Mutating an antibody Fv against a GIY-YIG domain-containing protein

The target is a GIY-YIG domain-containing protein from the Bacteroidota/Chlorobiota group.

Target sequence: MKTKKDLKEEYKQMKFKMGIFQIRNTINGKVYIEGSINLNAIWNRHRMQLNFGVHPNLNLQNEWQEFGEENFRYEILAEIEHKENETADYNKEIKLLESMYIEELEPFEEKGYNKKIKK

Starting Fv, numbered sequentially along each chain: VH: QVQLQQSGPRLVRPSQTLSLTCAISGDSSKNSIPINSWIRQSPSRGLEWLGRTPPIPPGRNDYAVSVKSRITVNPDTSRNQFTLQLNSVTPEDTALYYCARTERKVRAGKIIIKYYWGQGTLVTVSS VL: QSALTQPASVSGSPGQSITISCTGTSSDVGRYDSVNWYQQHPDKAPKVLLYEVSERPSGVSSRFSGSKSGNTASLTISGLQAEDQADYHCSSKPSPRIWVFGGGTKLTVL

Co-folded model of the target and the binder:
């Protein structure tokens, strides 16, 4: 039977990579940019959805099927370190960093798959 | 902690191509957006931003309108360098050329920007 | 000439406050908060004093402050000191990834 100390120690060892990634179509150069508190889990979810034809981003889904998975790259743009002694809201930091990459790369329409926020 | 070291010729003849290299050393932050740029300075025109590289492929370079038809900035990630090529130079391209790097990141809800500059290279285009 | 308008020169006495203006348009200074100020001593590379209108990098004195109103950004130097004698430049963005500089201001102390 695992103790509370044992469970705490296992959680510490399960640190997640957090940060910003892109999915890049190597044929046309379009990118999809997103931040996540778990970069491995979010990529696995995207791949699953795209391969099963159920991805919520219709343009990315259509081009995934048209060009094929081998023509897409998953690339980490930035990593955020998990600090054990801080209670920072990493979701807020990730969202702000994500918006900085979106502003910089403008992954909309002919340049990418992200949807513009109203403006 | 990041250092920029410039290299390249100091004298270029009119109509030739000016080529400069900027080598990047030291530790970069993994949680920042790196932008590498070229800037020049002359007595008659002051400081001029020339162009930049994107943070990562497949982004495009961005150039000042005044030089857009003649300029290329090339990244070389395998050597941790980037270069400036300026074609068809004239004596008006005589200037002190700087490479620069910015690293932008977020901490505690604030944008933090660190700036790094090369030492400068005076390039003379003789008429 | 330069895309942003700065006064050619400004002067002040030690201990005074001075302000240097940087005037652009509604498409650059008036649109984006990406306004930087640079200090440049003779024969030296420019040094960033302020970014994002008013943010100071580590190691920059709180005597340097910045603001923006309409299409004009301002650098204020309080408690003027002899070593503040230098050229001062501003920069702004006419579009999200393009930068332009002002013509520069020569500050003379006394």
């Amino acid at each position: 039977m695992k103790t509370k100390k044992d469970l705490k120690e296992e959680y510490k060892q399960m640190k997640f990579k957090m940060g910003i990634f892109q999915i890049r179509n190597t044929i046309n150069g379009k990118v999809y940019i997103e931040g996540s508190i778990n970069l491995n889990a979010i990529w696995n979810r995207h791949r699953m959805q795209l391969n099963f034809g159920v991805h919520p981003n219709l343009n990315l889904q259509n081009e995934w099927q048209e060009f094929g998975e081998e023509n897409f790259r998953y690339e980490i743009l930035a990593e955020i370190e998990h600090k054990e002694n801080e209670t920072a809201d990493y979701n807020k930091e990730i969202k702000l960093l994500e918006s900085m990459y979106i502003e910089e790369l403008e992954p909309f329409e002919e340049k990418g798959y992200n949807k513009k926020i109203k403006k | 902690q990041v250092q920029l070291q410039q290299s390249g010729p100091r004298l270029v003849r009119p109509s030739q191509t000016l080529s400069l290299t900027c080598a990047i050393s030291g530790d970069s932050s993994k949680n920042s957006i790196p932008i590498n740029s070229w800037i020049r300075q002359s007595p008659s025109r002051g400081l001029e931003w020339l162009g930049r590289t994107p943070p990562i492929p497949p982004g495009r370079n961005d150039y000042a309108v005044s030089v857009k038809s003649r300029i290329t900035v090339n990244p070389d990630t395998s050597r941790n360098q980037f270069t400036l090529q300026l074609n068809s130079v004239t004596p008006e391209d005589t200037a002190l050329y700087y490479c620069a790097r910015t690293e932008r990141k977020v901490r505690a809800g604030k944008i933090i920007i660190k700036y790094y500059w090369g030492q400068g290279t005076l390039v003379t285009v003789s008429s | 000439q330069s895309a942003l308008t700065q006064p050619a020169s400004v002067s002040g006495s030690p201990g005074q406050s001075i302000t240097i203006s940087c005037t652009g348009t509604s498409s650059d200074v008036g649109r984006y908060d990406s306004v930087n100020w640079y200090q440049q001593h003779p024969d030296k590379a420019p040094k960033v004093l302020l970014y994002e209108v008013s943010e100071r990098p580590s190691g920059v004195s709180s005597r340097f402050s910045g603001s923006k109103s309409g299409n004009t950004a301002s650098l204020t130097i309080s408690g003027l000191q002899a070593e503040d004698q230098a050229d001062y430049h501003c920069s702004s963005k006419p579009s999200p990834r393009i930068w332009v500089f002002g013509g520069g201001t020569k500050l003379t102390v006394l």

All structures and binding effects described here are computed, and none is measured.

The first candidate, heavy-chain Pro57Thr in CDR-H2, ranks about level with the starting design. The backbone of the proline hydrogen-bonds to target Gln22, whereas threonine makes no consistent contact, so that bond seems dispensable. The starting design remains the current lead.

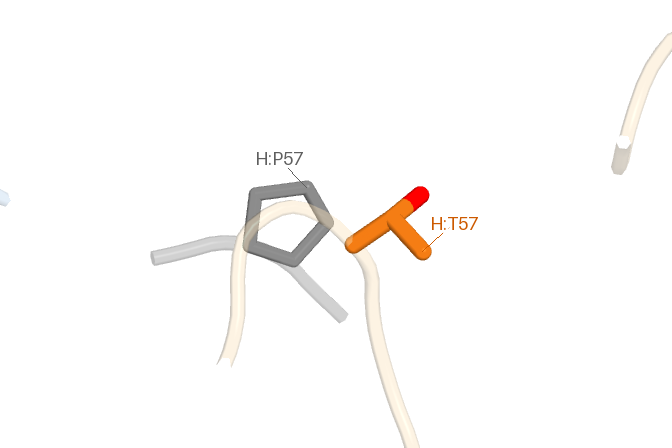
Heavy-chain Pro57Thr, with the old side chain gray and the new one orange; target residues, blue in close-ups, are too distant to appear here. In every panel, a dashed line is a polar contact in that particular model; the description keeps to bonds found in a majority of the models.

Heavy-chain Asn31Arg, in CDR-H1, underperforms in silico and is dropped. Asparagine rests against target Ile80, but with arginine the complex cannot be modelled with confidence. A long, charged side chain may suit this hydrophobic neighbor poorly, though without a reliable structure that is a guess.

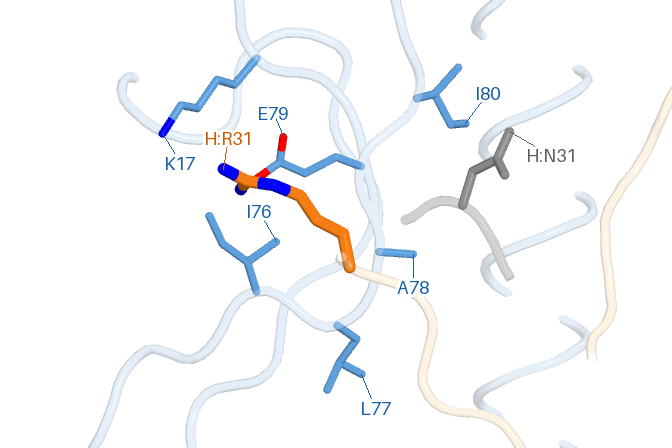
Heavy-chain Asn31Arg laid onto the earlier design's pose, with target Lys17 and the stretch from Ile76 to Ile80.

With heavy-chain Ser32Gly, one position along, predicted affinity increases sharply. Serine only grazes target Tyr101, while glycine hydrogen-bonds to it through the backbone. Other contacts form too: heavy-chain Lys30 settles against target Glu79, heavy-chain Asn31 pairs backbone to backbone with that glutamate, and the backbone of heavy-chain Gly109 bonds to target Glu93. Having no side chain, glycine probably lets the loop take a closer-fitting shape. This candidate becomes the current lead.

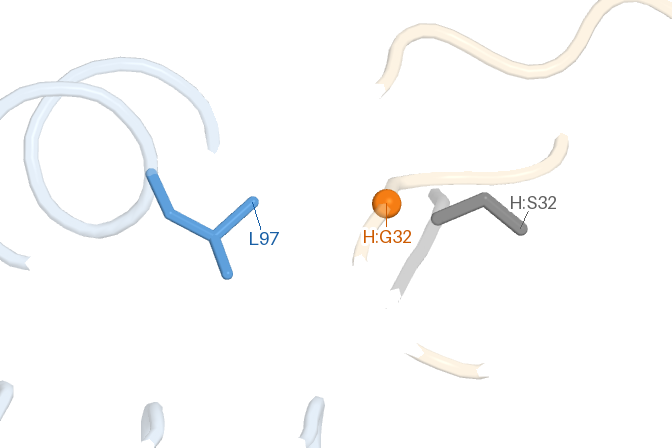
Heavy-chain Ser32Gly, shown with target Leu97.

Heavy-chain Pro54Ile, in CDR-H2, ranks better than that lead. Proline has no lasting contact here, but isoleucine lies against Leu105 on a target helix, a hydrophobic pairing that plausibly explains the gain. Nearby, heavy-chain Pro57 and Pro58 meet target Arg24 and Gly29 respectively, and heavy-chain Arg60 forms a salt bridge with target Glu106. The backbone bond from heavy-chain Asn31 is lost, as is the contact of heavy-chain Ile56 with target Leu77. The current lead now carries Ser32Gly/Pro54Ile.

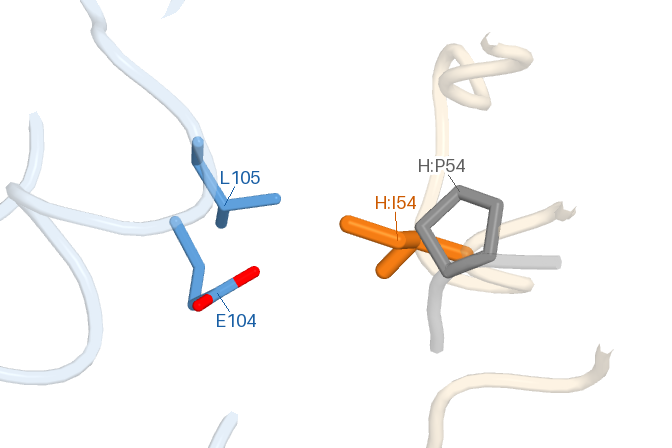
Heavy-chain Pro54Ile beside target Glu104 and Leu105.

In CDR-H3, heavy-chain Val106Tyr leaves predicted affinity about the same and is not kept. Valine sits on a hydrophobic patch of target Leu96, Leu97 and Met100. Tyrosine holds on to Leu96 but exchanges the others for target Glu93, so the larger ring appears to shift the contact without improving it.

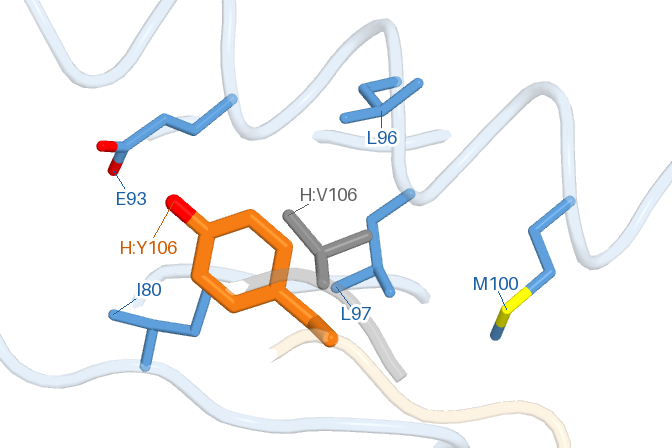
Heavy-chain Val106Tyr among target Ile80, Glu93, Leu96, Leu97 and Met100.

Heavy-chain Arg104Ala, in the same loop, comes out roughly even, and the lead stands. Arginine lies against target Met100 and forms salt bridges with target Glu103 and Glu104, while alanine merely brushes Leu97 and Met100. Salt bridges can be worth little overall because charged groups must shed water to pair, which may be the case here.

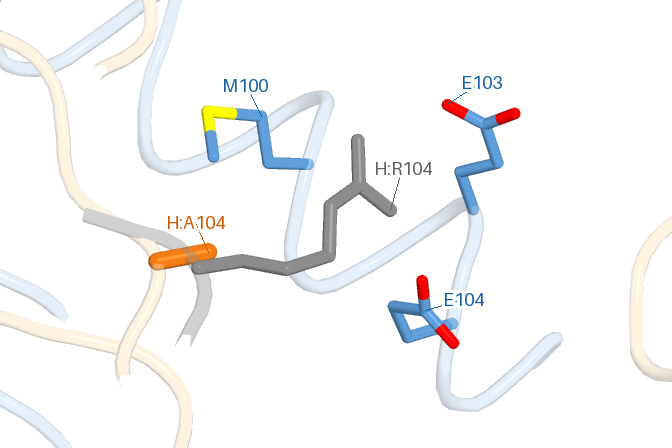
Heavy-chain Arg104Ala with target Met100, Glu103 and Glu104.

The prediction hardly moves for heavy-chain Arg52Lys in CDR-H2, so it is set aside. Lysine preserves the positive charge, but arginine's salt bridge with target Glu104 fades to a glancing contact. This bridge does not look essential either.

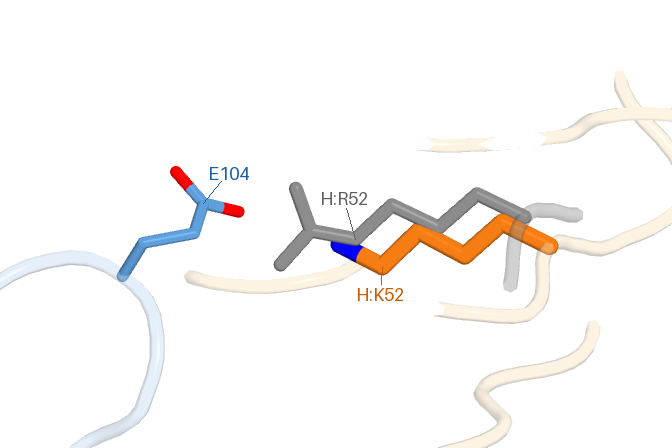
Heavy-chain Arg52Lys next to target Glu104.

Heavy-chain Pro57Tyr is expected to reduce affinity greatly and is discarded. In the current lead, proline bonds to target Gln22 through its backbone and leans on target Arg24. Tyrosine also hydrogen-bonds to Gln22 and reaches target Leu77 and Leu105. However, heavy-chain Ile54 and Ile56 both lose their hold on Leu105, and heavy-chain Pro58 leaves target Gly29. Since the smaller threonine was tolerated in the starting design, the likely problem is a bulky ring displacing its neighbors.

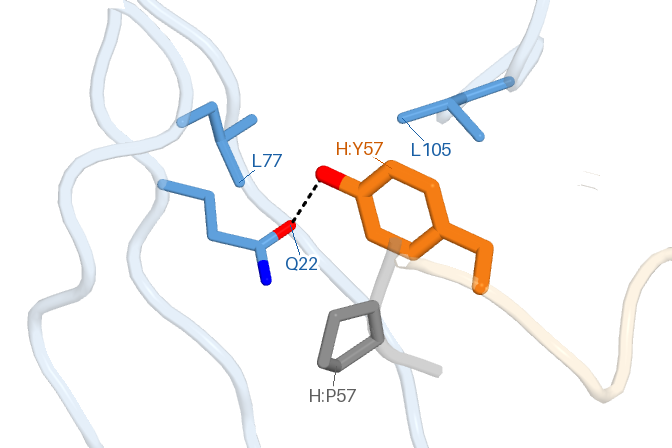
Heavy-chain Pro57Tyr with target Gln22, Leu77 and Leu105, the old binder laid onto the new pose.

Heavy-chain Val106Thr ranks alongside the current lead without replacing it. Threonine, similar to valine in shape, stays on target Leu96 and Leu97, gives up Met100 and adds a hydrogen bond to target Glu93. The polar gain may offset the hydrophobic loss.

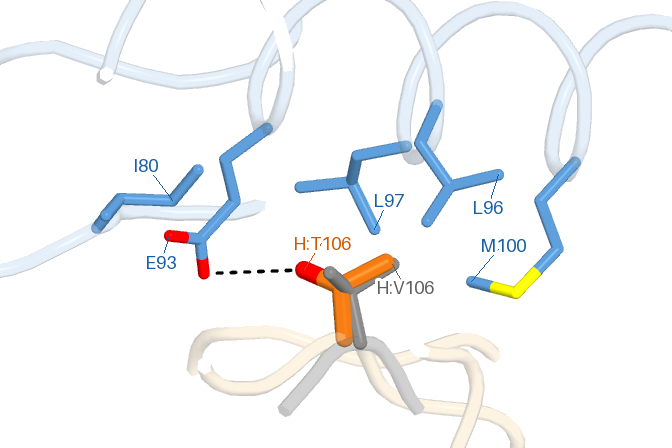
Heavy-chain Val106Thr among target Ile80, Glu93, Leu96, Leu97 and Met100.

Light-chain Pro96His, in CDR-L3, makes little difference in silico and is not carried forward. Proline has no stable partner on the target, while histidine touches and hydrogen-bonds to Glu106 in a target loop. The new bond may simply replace one that the glutamate would make with water.

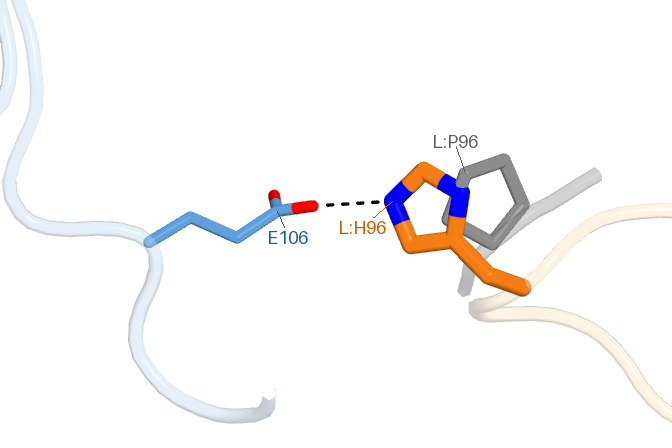
Light-chain Pro96His beside target Glu106.

Predicted affinity holds steady with heavy-chain Ile35Lys in CDR-H1, leaving the lead unchanged. Isoleucine only skims target Glu104, and lysine forms a salt bridge with it. Meanwhile heavy-chain Arg52 loses its own bridge to that glutamate, and heavy-chain Ile54 comes off target Leu105. One positive partner seems to have replaced another.

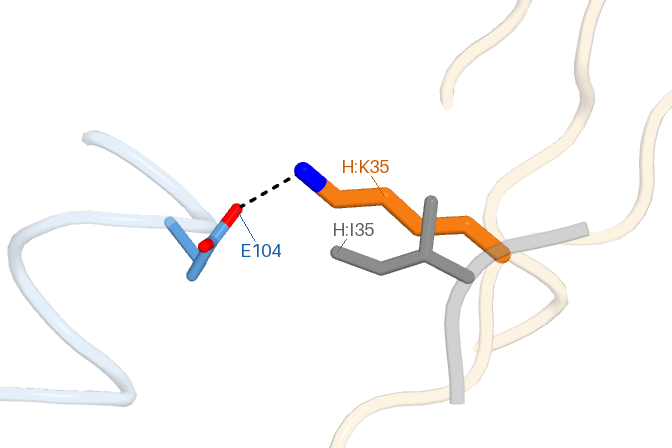
Heavy-chain Ile35Lys with target Glu104.

Heavy-chain Arg60His, in CDR-H2, roughly ties with the current lead and is left out. Arginine forms a salt bridge with target Glu106 and bonds to the backbone of target Leu105, but it also sits against the positively charged target Lys111. Histidine just rests on Leu105. Giving up attraction and repulsion together may leave the balance intact.

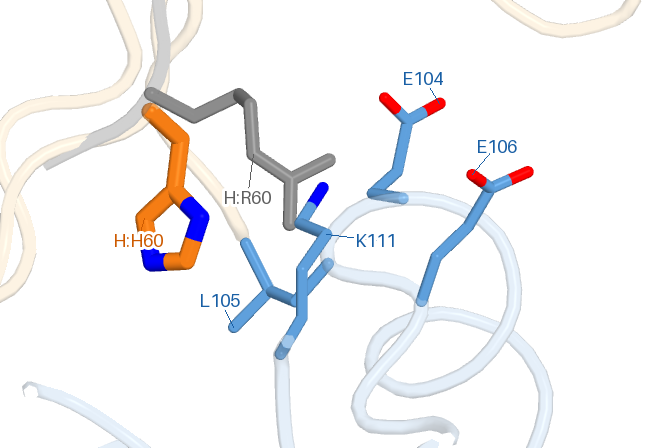
Heavy-chain Arg60His with target Glu104, Leu105, Glu106 and Lys111.

Heavy-chain Lys105Ile, in CDR-H3, comes out ahead in the prediction and becomes the current lead. Both side chains make only marginal contact with target Met100. Elsewhere, heavy-chain Ile35 settles onto target Glu104 and heavy-chain Ile56 leaves target Leu105. These contacts do not clearly explain the gain, though a branched, uncharged residue might steady the loop.

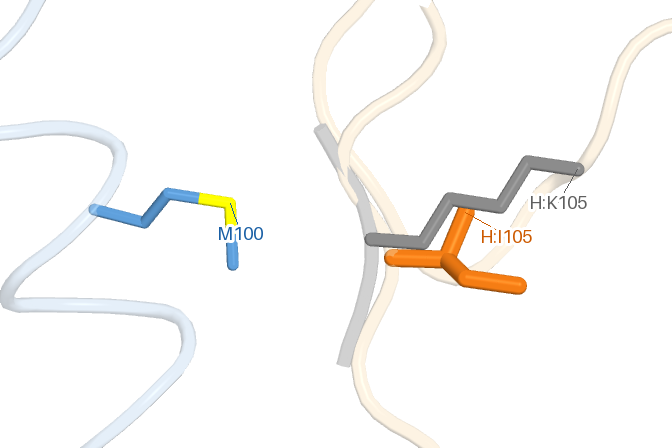
Heavy-chain Lys105Ile near target Met100.

On that new lead, heavy-chain Arg104Gly has no appreciable effect on predicted affinity and is not adopted. Arginine's contact with target Met100 and salt bridge with target Glu104 give way to faint contact with Leu97 and Met100. As with alanine, the result suggests that this side chain adds little overall.

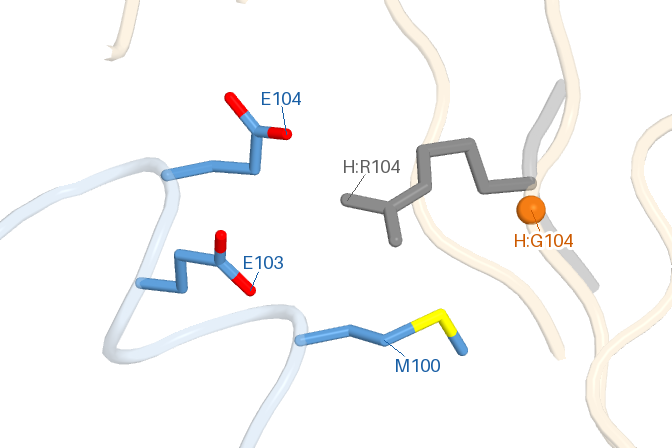
Heavy-chain Arg104Gly with target Met100, Glu103 and Glu104.

The best design overall carries heavy-chain Ser32Gly/Pro54Ile/Lys105Ile and an unchanged light chain. It ranks far better than the start, and its interface is predicted with confidence.

Final sequence: VH: QVQLQQSGPRLVRPSQTLSLTCAISGDSSKNGIPINSWIRQSPSRGLEWLGRTIPIPPGRNDYAVSVKSRITVNPDTSRNQFTLQLNSVTPEDTALYYCARTERIVRAGKIIIKYYWGQGTLVTVSS VL: QSALTQPASVSGSPGQSITISCTGTSSDVGRYDSVNWYQQHPDKAPKVLLYEVSERPSGVSSRFSGSKSGNTASLTISGLQAEDQADYHCSSKPSPRIWVFGGGTKLTVL

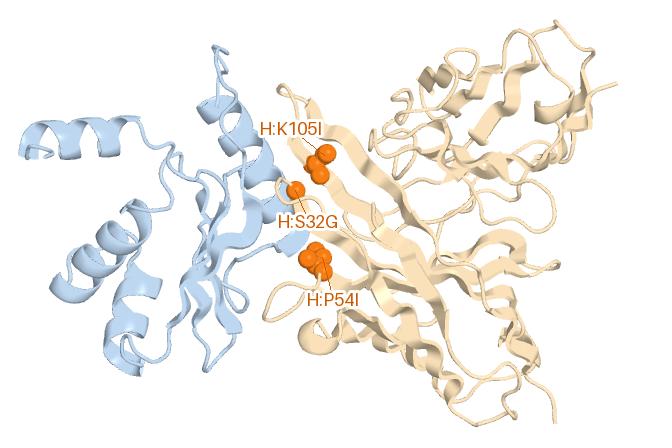
The whole final complex, with the target pale blue, the binder pale orange and the side chains that differ from the start as orange spheres.

The predictions favor a binder that covers the target's helical surface from Glu93 to Leu105 with hydrophobic side chains and backbone hydrogen bonds. Heavy-chain Ile33, Ile54, Ile56, Val106 and Ile111 supply much of the packing, while the backbones of heavy-chain Lys30, Gly32 and Ala108 with Gly109 bond to target Glu79, Tyr101 and Glu93 respectively. The clearest heavy-chain preferences are glycine at 32, isoleucine at 54 against target Leu105 and, for less obvious reasons, isoleucine at 105. Heavy-chain position 106 is more permissive, accepting valine, threonine or tyrosine.

Heavy-chain Arg52, Arg60 and Arg104 and light-chain Arg97 pair with target Glu104 or Glu106, yet each of those heavy-chain arginines can be replaced singly at little predicted cost, and new polar contacts to the same glutamates bring no clear benefit. The changes to avoid are arginine at heavy-chain 31 and, above all, a bulky ring such as tyrosine at heavy-chain 57, where new contacts appear to come at the expense of the surrounding loop.